# Editing a nanobody against a Collimonas universal stress protein

The target was a universal stress family protein from Collimonas: MLKRILVAIDGSELGNNALRHGCALAKEQGCEIRALYINVDPFLAFPLLGVVYFQREQMLQAAAEQAAGVRAVALKVFDAFELRGDVQILDLQEKGKRVADLIREVSSRWNASVVVMGSHGLQGMQRLMLGSVAEHFLRIADCPVLIMKS

The starting nanobody, numbered sequentially along its chain: EVQLQASGGGFVQPGGSLRLSCAASGYTFSLDNVGWFRQAPGKEREFVSAIINLNRDFTYYADSVKGRFTISRDNSKNTVYLQMNSLRAEDTATYYCAPLDPNGDNTIESLEKYWGQGTQVTVSS

Predicted structure:
């Protein structure tokens, strides 16, 4: 029996669709649902660019604005399904940790029955069907994973 | 694996201009985050420029090309451009483009699998 559904979201169309699917499942099963967004420090994500001092504050602000937008969309999806889901935002600022590691940590601590995610993120659909987050998470997950391809 | 193909290279005199294009094979691929790289004969590959989308576009340039090169994206054509002005002999290289993953590894070594043959730029009198 499903008790807790964790949906990893990223602001992409596919991620939002994964959330809608997770919501439908939660509605049908009477499960708890949580949307999780990992806010990656832009300077960890793009080390090739180095530290560009005059743009640092602008990039951090843009990342914060993106996280706020992702939260707003997730809340609207929960409202559309008449669900009282939780939206969790986590900052990834630690060198050596990846997005999938944080998703694994949250799913473990929350005892998620299933993790739902898109097969890829904002870069569109390619690379043989799996983005780096989904590929990595599938290797480390210790619960069922539902991958949304469309 | 998907590769991004750079095109638009050629021969140009010092002080001249060229515009390179970066496109995916196929039309369903988004180019939100793209980096340009180059390799001159006998030298290591190096970063040239990037365009990154974090709620809005940010552009970056290596110090050697700042003020002379401009990166841009045309979403209607799903193409990223590198406009190269005031070209110098030291800009002679094969130019490559690759997608950048905000959640992945973006080292030159890990990006090499995504760029194709590149496009040759030769600046010579």

Every structure and outcome here came from computer prediction, with no binding measured.

## Step 1: T28S and N55G

The binder's T28, in CDR1, had no steady target contact. Its N55, in CDR2, hydrogen-bonded to the target's E65 and, through its backbone, to Q66.

Computed binding fell sharply from that of the starting design, which stayed the running best. The variant could not be placed reliably. Glycine removes a hydrogen-bonding side chain and loosens the backbone, a plausible cause, though T28S may have contributed.

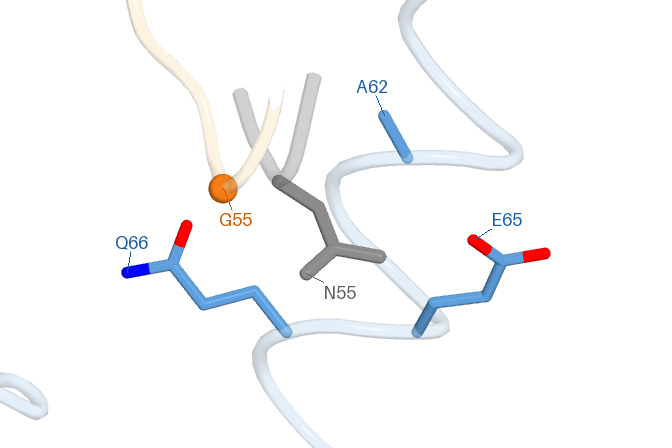
N55G near the target's A62, E65 and Q66, with the old side chain gray, the new one orange and target residues blue. In every panel, a dashed line is a polar contact in that particular model; only those that persist from model to model count as bonds in the text.

## Step 2: L111V and Y114V

Both positions lie in the binder's CDR3. L111 grazed the target's L48, while Y114 made no consistent contact.

The pair was predicted to destabilize the complex, and no trustworthy pose emerged. Such sparse contacts do not explain the loss; perhaps the larger side chains supported the loop itself.

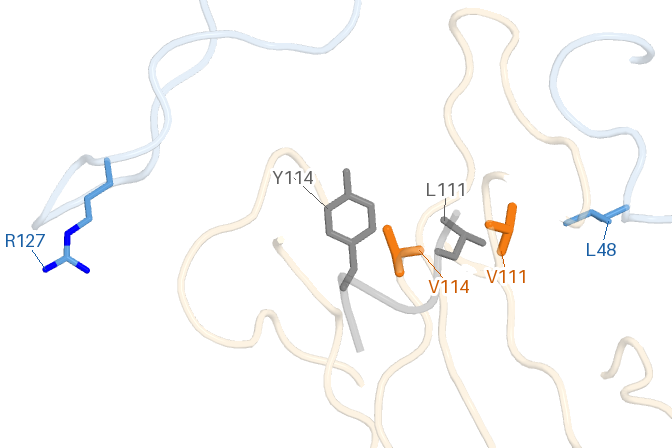
Y114V and L111V with the target's L48 and R127.

## Step 3: N106W

In CDR3, N106 hydrogen-bonded to the backbone of the target's A45 and rested against F46.

The modelled interface deteriorated, leaving the binder's position uncertain. A small amide may suit this stretch of target backbone better than a bulky indole.

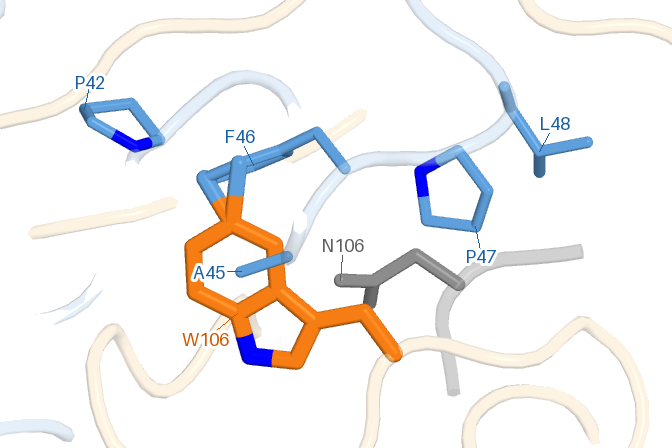
N106W beside the target's P42, A45, F46, P47 and L48.

## Step 4: F58D and Y114V

The binder's F58, in CDR2, lay against Q58, M59 and A62 on a target helix. Y114 had no regular partner on the target.

Together the changes were predicted to be strongly deleterious, and no dependable pose was found. Aspartate would put a charge where a ring had covered a largely nonpolar patch. Y114V was also in the losing pair of step 2, however, so the blame cannot be divided.

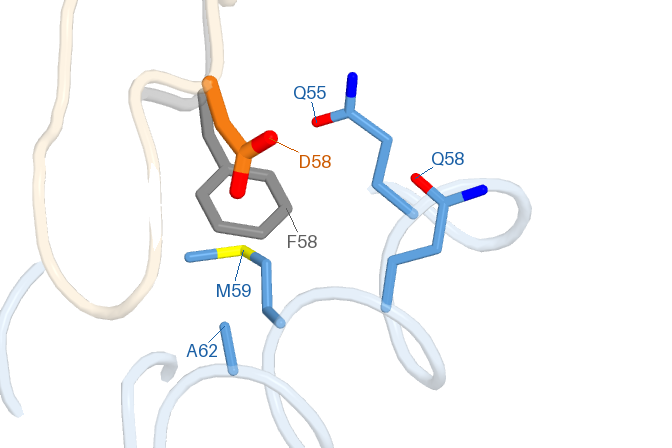
F58D, laid onto the earlier design's pose, with the target's Q55, Q58, M59 and A62.

## Step 5: D32F and L100M

D32, in CDR1, only brushed the target's Q123. L100, in CDR3, packed against the target's F46 and made a backbone hydrogen bond to Q123.

Computed binding went up, and this variant became the running best. F32 reached the target's L122, while M100 kept F46 but lost the hydrogen bond. The binder's V2 and Y60 also let go of the target's Q126 and V52, respectively. Pairing a ring with leucine may have outweighed those losses, although neither change was tested alone.

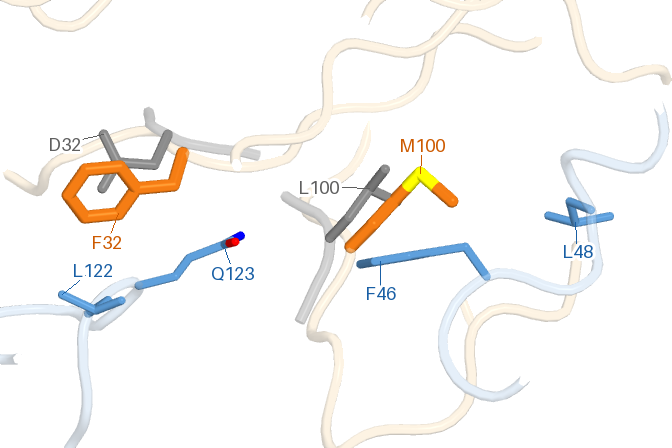
L100M and D32F with the target's F46, L48, L122 and Q123.

## Step 6: L54W and D101L

L54, in CDR2, touched the target's P42 and M59. D101, in CDR3, hydrogen-bonded to the target's S132.

The modelled interface deteriorated badly. W54 spread across the target's V40, P42, F46, M59 and A63, but L101 lost the hydrogen bond and hardly reached A45 and F46. The binder's F47 also left the target's L49. The missing polar bond or crowding by tryptophan could have cancelled any benefit from broader packing.

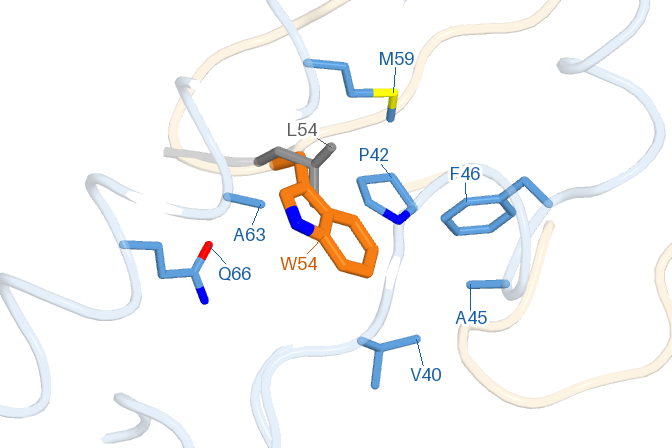
L54W among the target's V40, P42, A45, F46, M59, A63 and Q66.

## Step 7: F58Y

The binder's F58 still covered the target's Q58, M59 and A62.

Adding a hydroxyl was predicted to diminish binding. Y58 kept Q58 and A62 but lost M59. Nearby, the binder's L54 lost the target's P42, and N55 lost its backbone bond to Q66. This patch seems to prefer a nonpolar ring, consistent with the aspartate result in step 4.

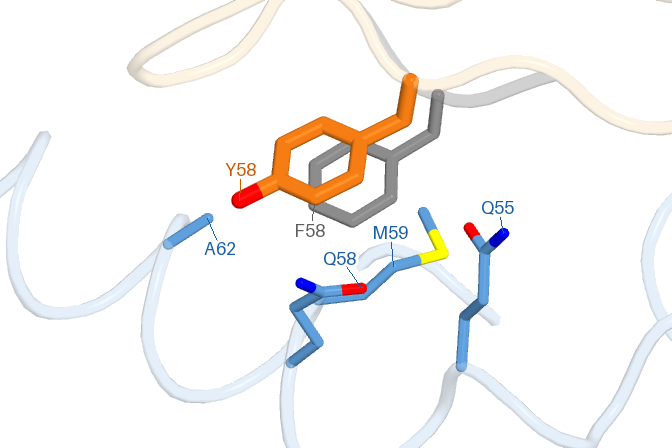
F58Y against the target's Q55, Q58, M59 and A62.

## Step 8: P99D and L111W

These CDR3 residues made only glancing contacts, P99 with the target's Q123 and L111 with its L48.

Computed binding dropped steeply, and the variant had no reliable placement. The old contacts offer little explanation. Losing proline's rigidity or resizing residue 111 might have disturbed the loop.

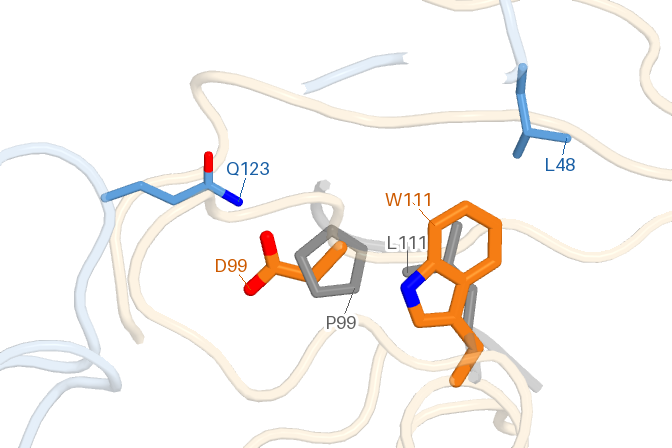
L111W and P99D, laid onto the earlier design's pose, with the target's L48 and Q123.

## Step 9: R56L and N106M

By now R56, in CDR2, merely skimmed the target's Q58, A62 and E65. N106 still bonded to the target's A45 backbone and touched F46.

The pair was predicted to destabilize the complex severely, with no convincing pose. Methionine cannot reproduce the amide's hydrogen bonding, and leucine removes a positive charge near E65. Either could have mattered.

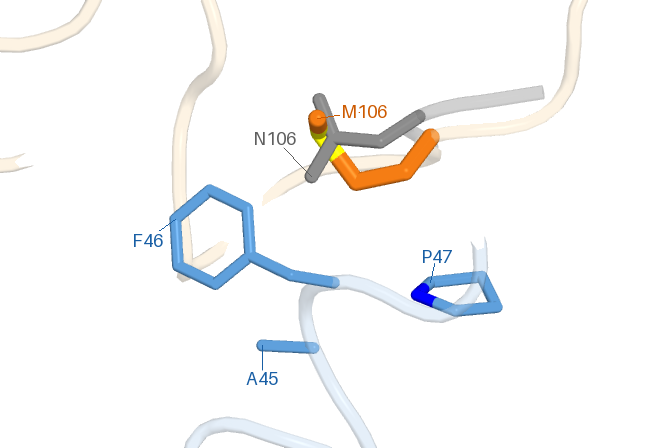
N106M beside the target's A45, F46 and P47.

## Step 10: L54I and N103D

The binder's L54 sat against the target's P42 and M59, while N103, in CDR3, contacted the target's V99 and V133.

The modelled interface improved, and both changes entered the running best. I54 packed against P42, A62 and A63, and neighboring N55 gained packing with the target's E65 and Q66. D103 kept both valines, adding a salt bridge and a backbone hydrogen bond to the target's R98, plus a hydrogen bond to the V99 backbone. Charge pairing is an attractive explanation, but isoleucine may share the credit.

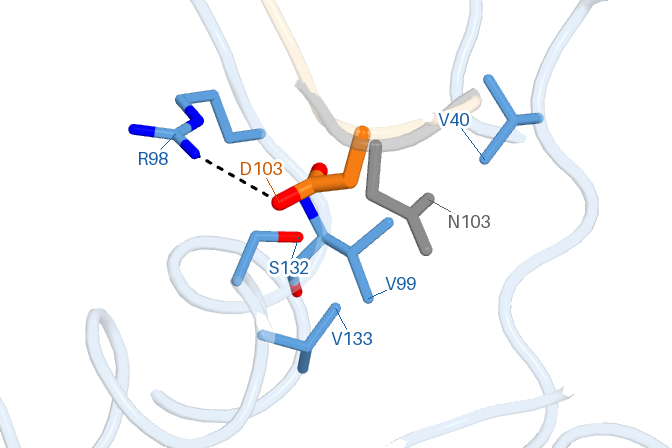
N103D with the target's V40, R98, V99, S132 and V133.

## Step 11: Y27L and N106W

Y27, in CDR1, leaned on the target's M125. N106 retained its bond to the target's A45 backbone and its contact with F46.

This combination was predicted to diminish binding greatly. L27 only grazed the target's M125, Q126 and R127, and the binder's F32 lost L122. W106 kept a bond to the A45 backbone and packed against A45, F46 and L48, so a missing hydrogen bond there was not the explanation. Its bulk, or a looser CDR1, may have been responsible.

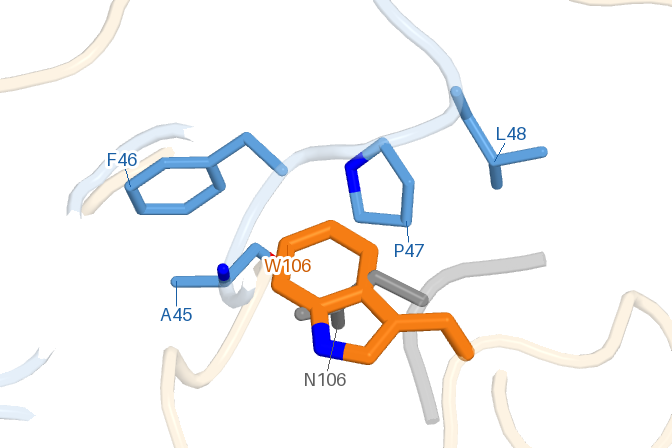
N106W with the target's A45, F46, P47 and L48.

## Step 12: A50M and N106W

A50, in CDR2, scarcely reached the target's L49, while N106 held the target's A45 and F46 as before.

Computed binding went down, and neither change was kept. M50 contacted the target's L48 and L49. W106 packed against A45, F46 and P47 without the hydrogen bond, and the binder's M100 lost F46, among other shifts. Given step 3, tryptophan was the likelier culprit, perhaps by crowding this target loop.

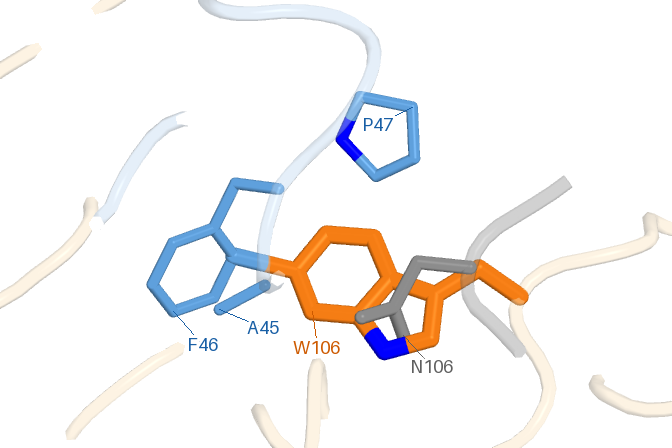
N106W next to the target's A45, F46 and P47.

## Step 13: P102Y

P102, in CDR3, rested on the target's F46.

The change was predicted to be about neutral and was not adopted. Y102 also packed against F46. Elsewhere, the binder's S30 gained a backbone-to-backbone hydrogen bond with the target's G124, while N55 lost packing with E65. Either ring apparently supplied enough surface for F46.

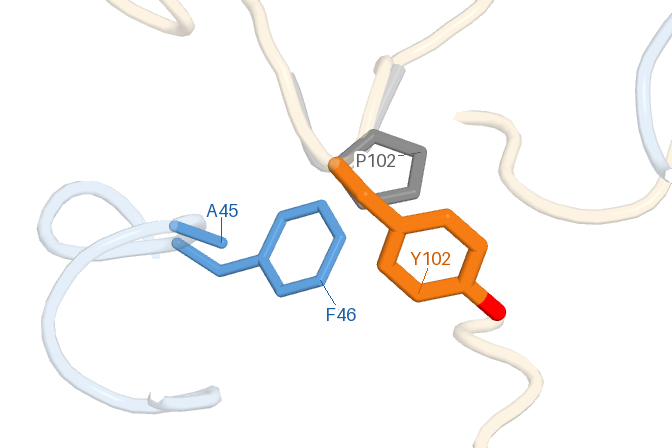
P102Y near the target's A45 and F46.

## Step 14: F32Y

The binder's F32 contacted the target's L122 and Q123, with a backbone hydrogen bond to the latter.

Computed binding hardly moved, so phenylalanine stayed. Y32 preserved the L122 contact and the hydrogen bond, though not the packing against Q123. The shared ring probably did the work, with the hydroxyl adding little.

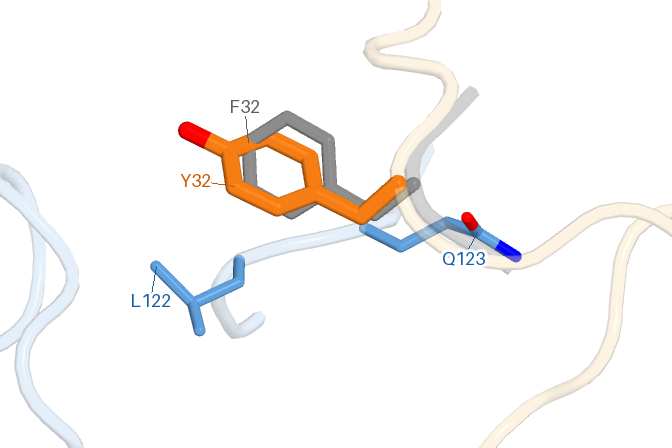
F32Y with the target's L122 and Q123.

## Step 15: A50M

The short side chain of the binder's A50 made only marginal contact with the target's L49.

Methionine alone was predicted to boost binding, and it joined the running best. M50 packed against both L48 and L49, and the binder's N33 gained the target's F46. The binder's V2 and Y27 lost the target's M125, and F32 lost its backbone bond to Q123. A flexible nonpolar chain probably filled spare room beside the leucines. This result also pinned the loss in step 12 on N106W.

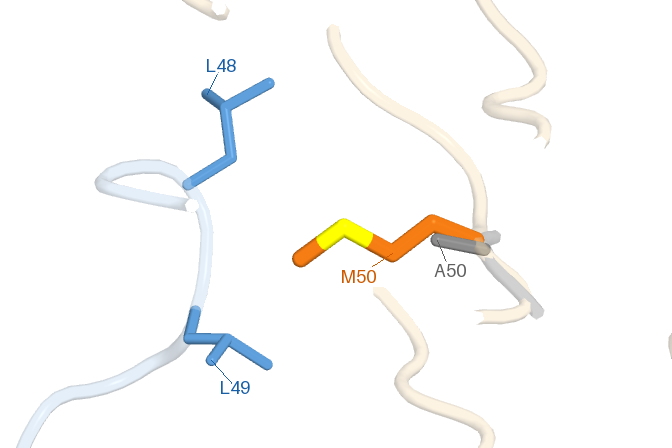
A50M against the target's L48 and L49.

## Step 16: S30H and N55V

S30, in CDR1, lightly touched the target's L122, Q123 and G124. The binder's N55 packed against the target's A62, E65 and Q66 and made a backbone hydrogen bond to Q66.

The pair was predicted to be highly deleterious, and no credible pose remained. Valine, like glycine in step 1, may be a poor substitute for asparagine beside these polar residues, but neither was tested alone.

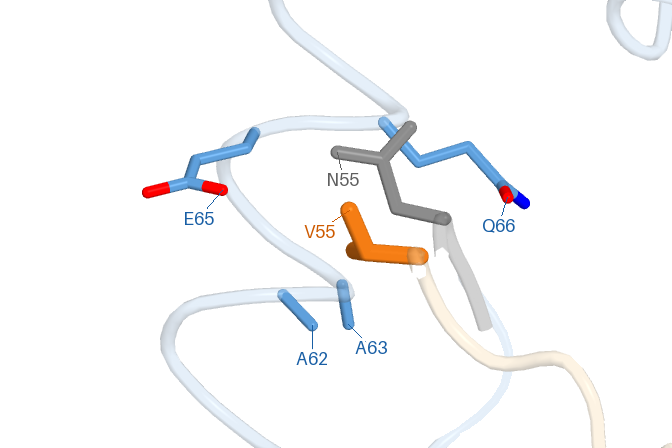
N55V, laid onto the earlier design's pose, with the target's A62, A63, E65 and Q66.

## What this target wants

The best design overall came from step 15 and carried D32F, A50M, L54I, L100M and N103D. Its interface was confidently modelled, and its predicted binding was far better than at the start.

Its sequence was: EVQLQASGGGFVQPGGSLRLSCAASGYTFSLFNVGWFRQAPGKEREFVSMIININRDFTYYADSVKGRFTISRDNSKNTVYLQMNSLRAEDTATYYCAPMDPDGDNTIESLEKYWGQGTQVTVSS

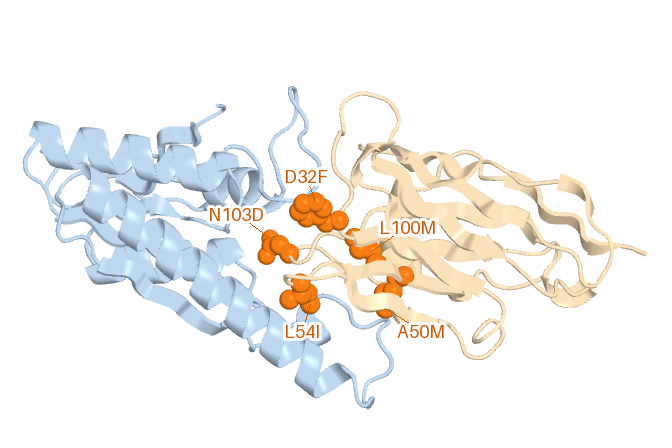
The final complex, with the target pale blue, the binder pale orange and side chains that differ from the start as orange spheres.

The predictions favor nonpolar cover for the target's F46, L48 and L49, supplied by binder residues F37, M50, I52, Y60, M100, P102 and I108. Methionine at 50 was the only gain traced to a single change. Along the target's helical surface, they favor phenylalanine at binder position 58 and a moderate aliphatic side chain at 54. At binder position 32, either phenylalanine or tyrosine suited the target's L122.

Around that packing, the favored design placed polar binder residues against specific target partners: N33 with Q123, N55 with E65 and Q66, D101 with S132, D103 with R98, and N106 with the A45 backbone.

The predictions argue most directly against tryptophan at binder position 106 and tyrosine at 58. Replacing the binder's N55, D101, L111 or Y114 also looked risky, though that evidence came only from paired changes. Extra contacts from a bigger side chain did not by themselves mean better predicted binding.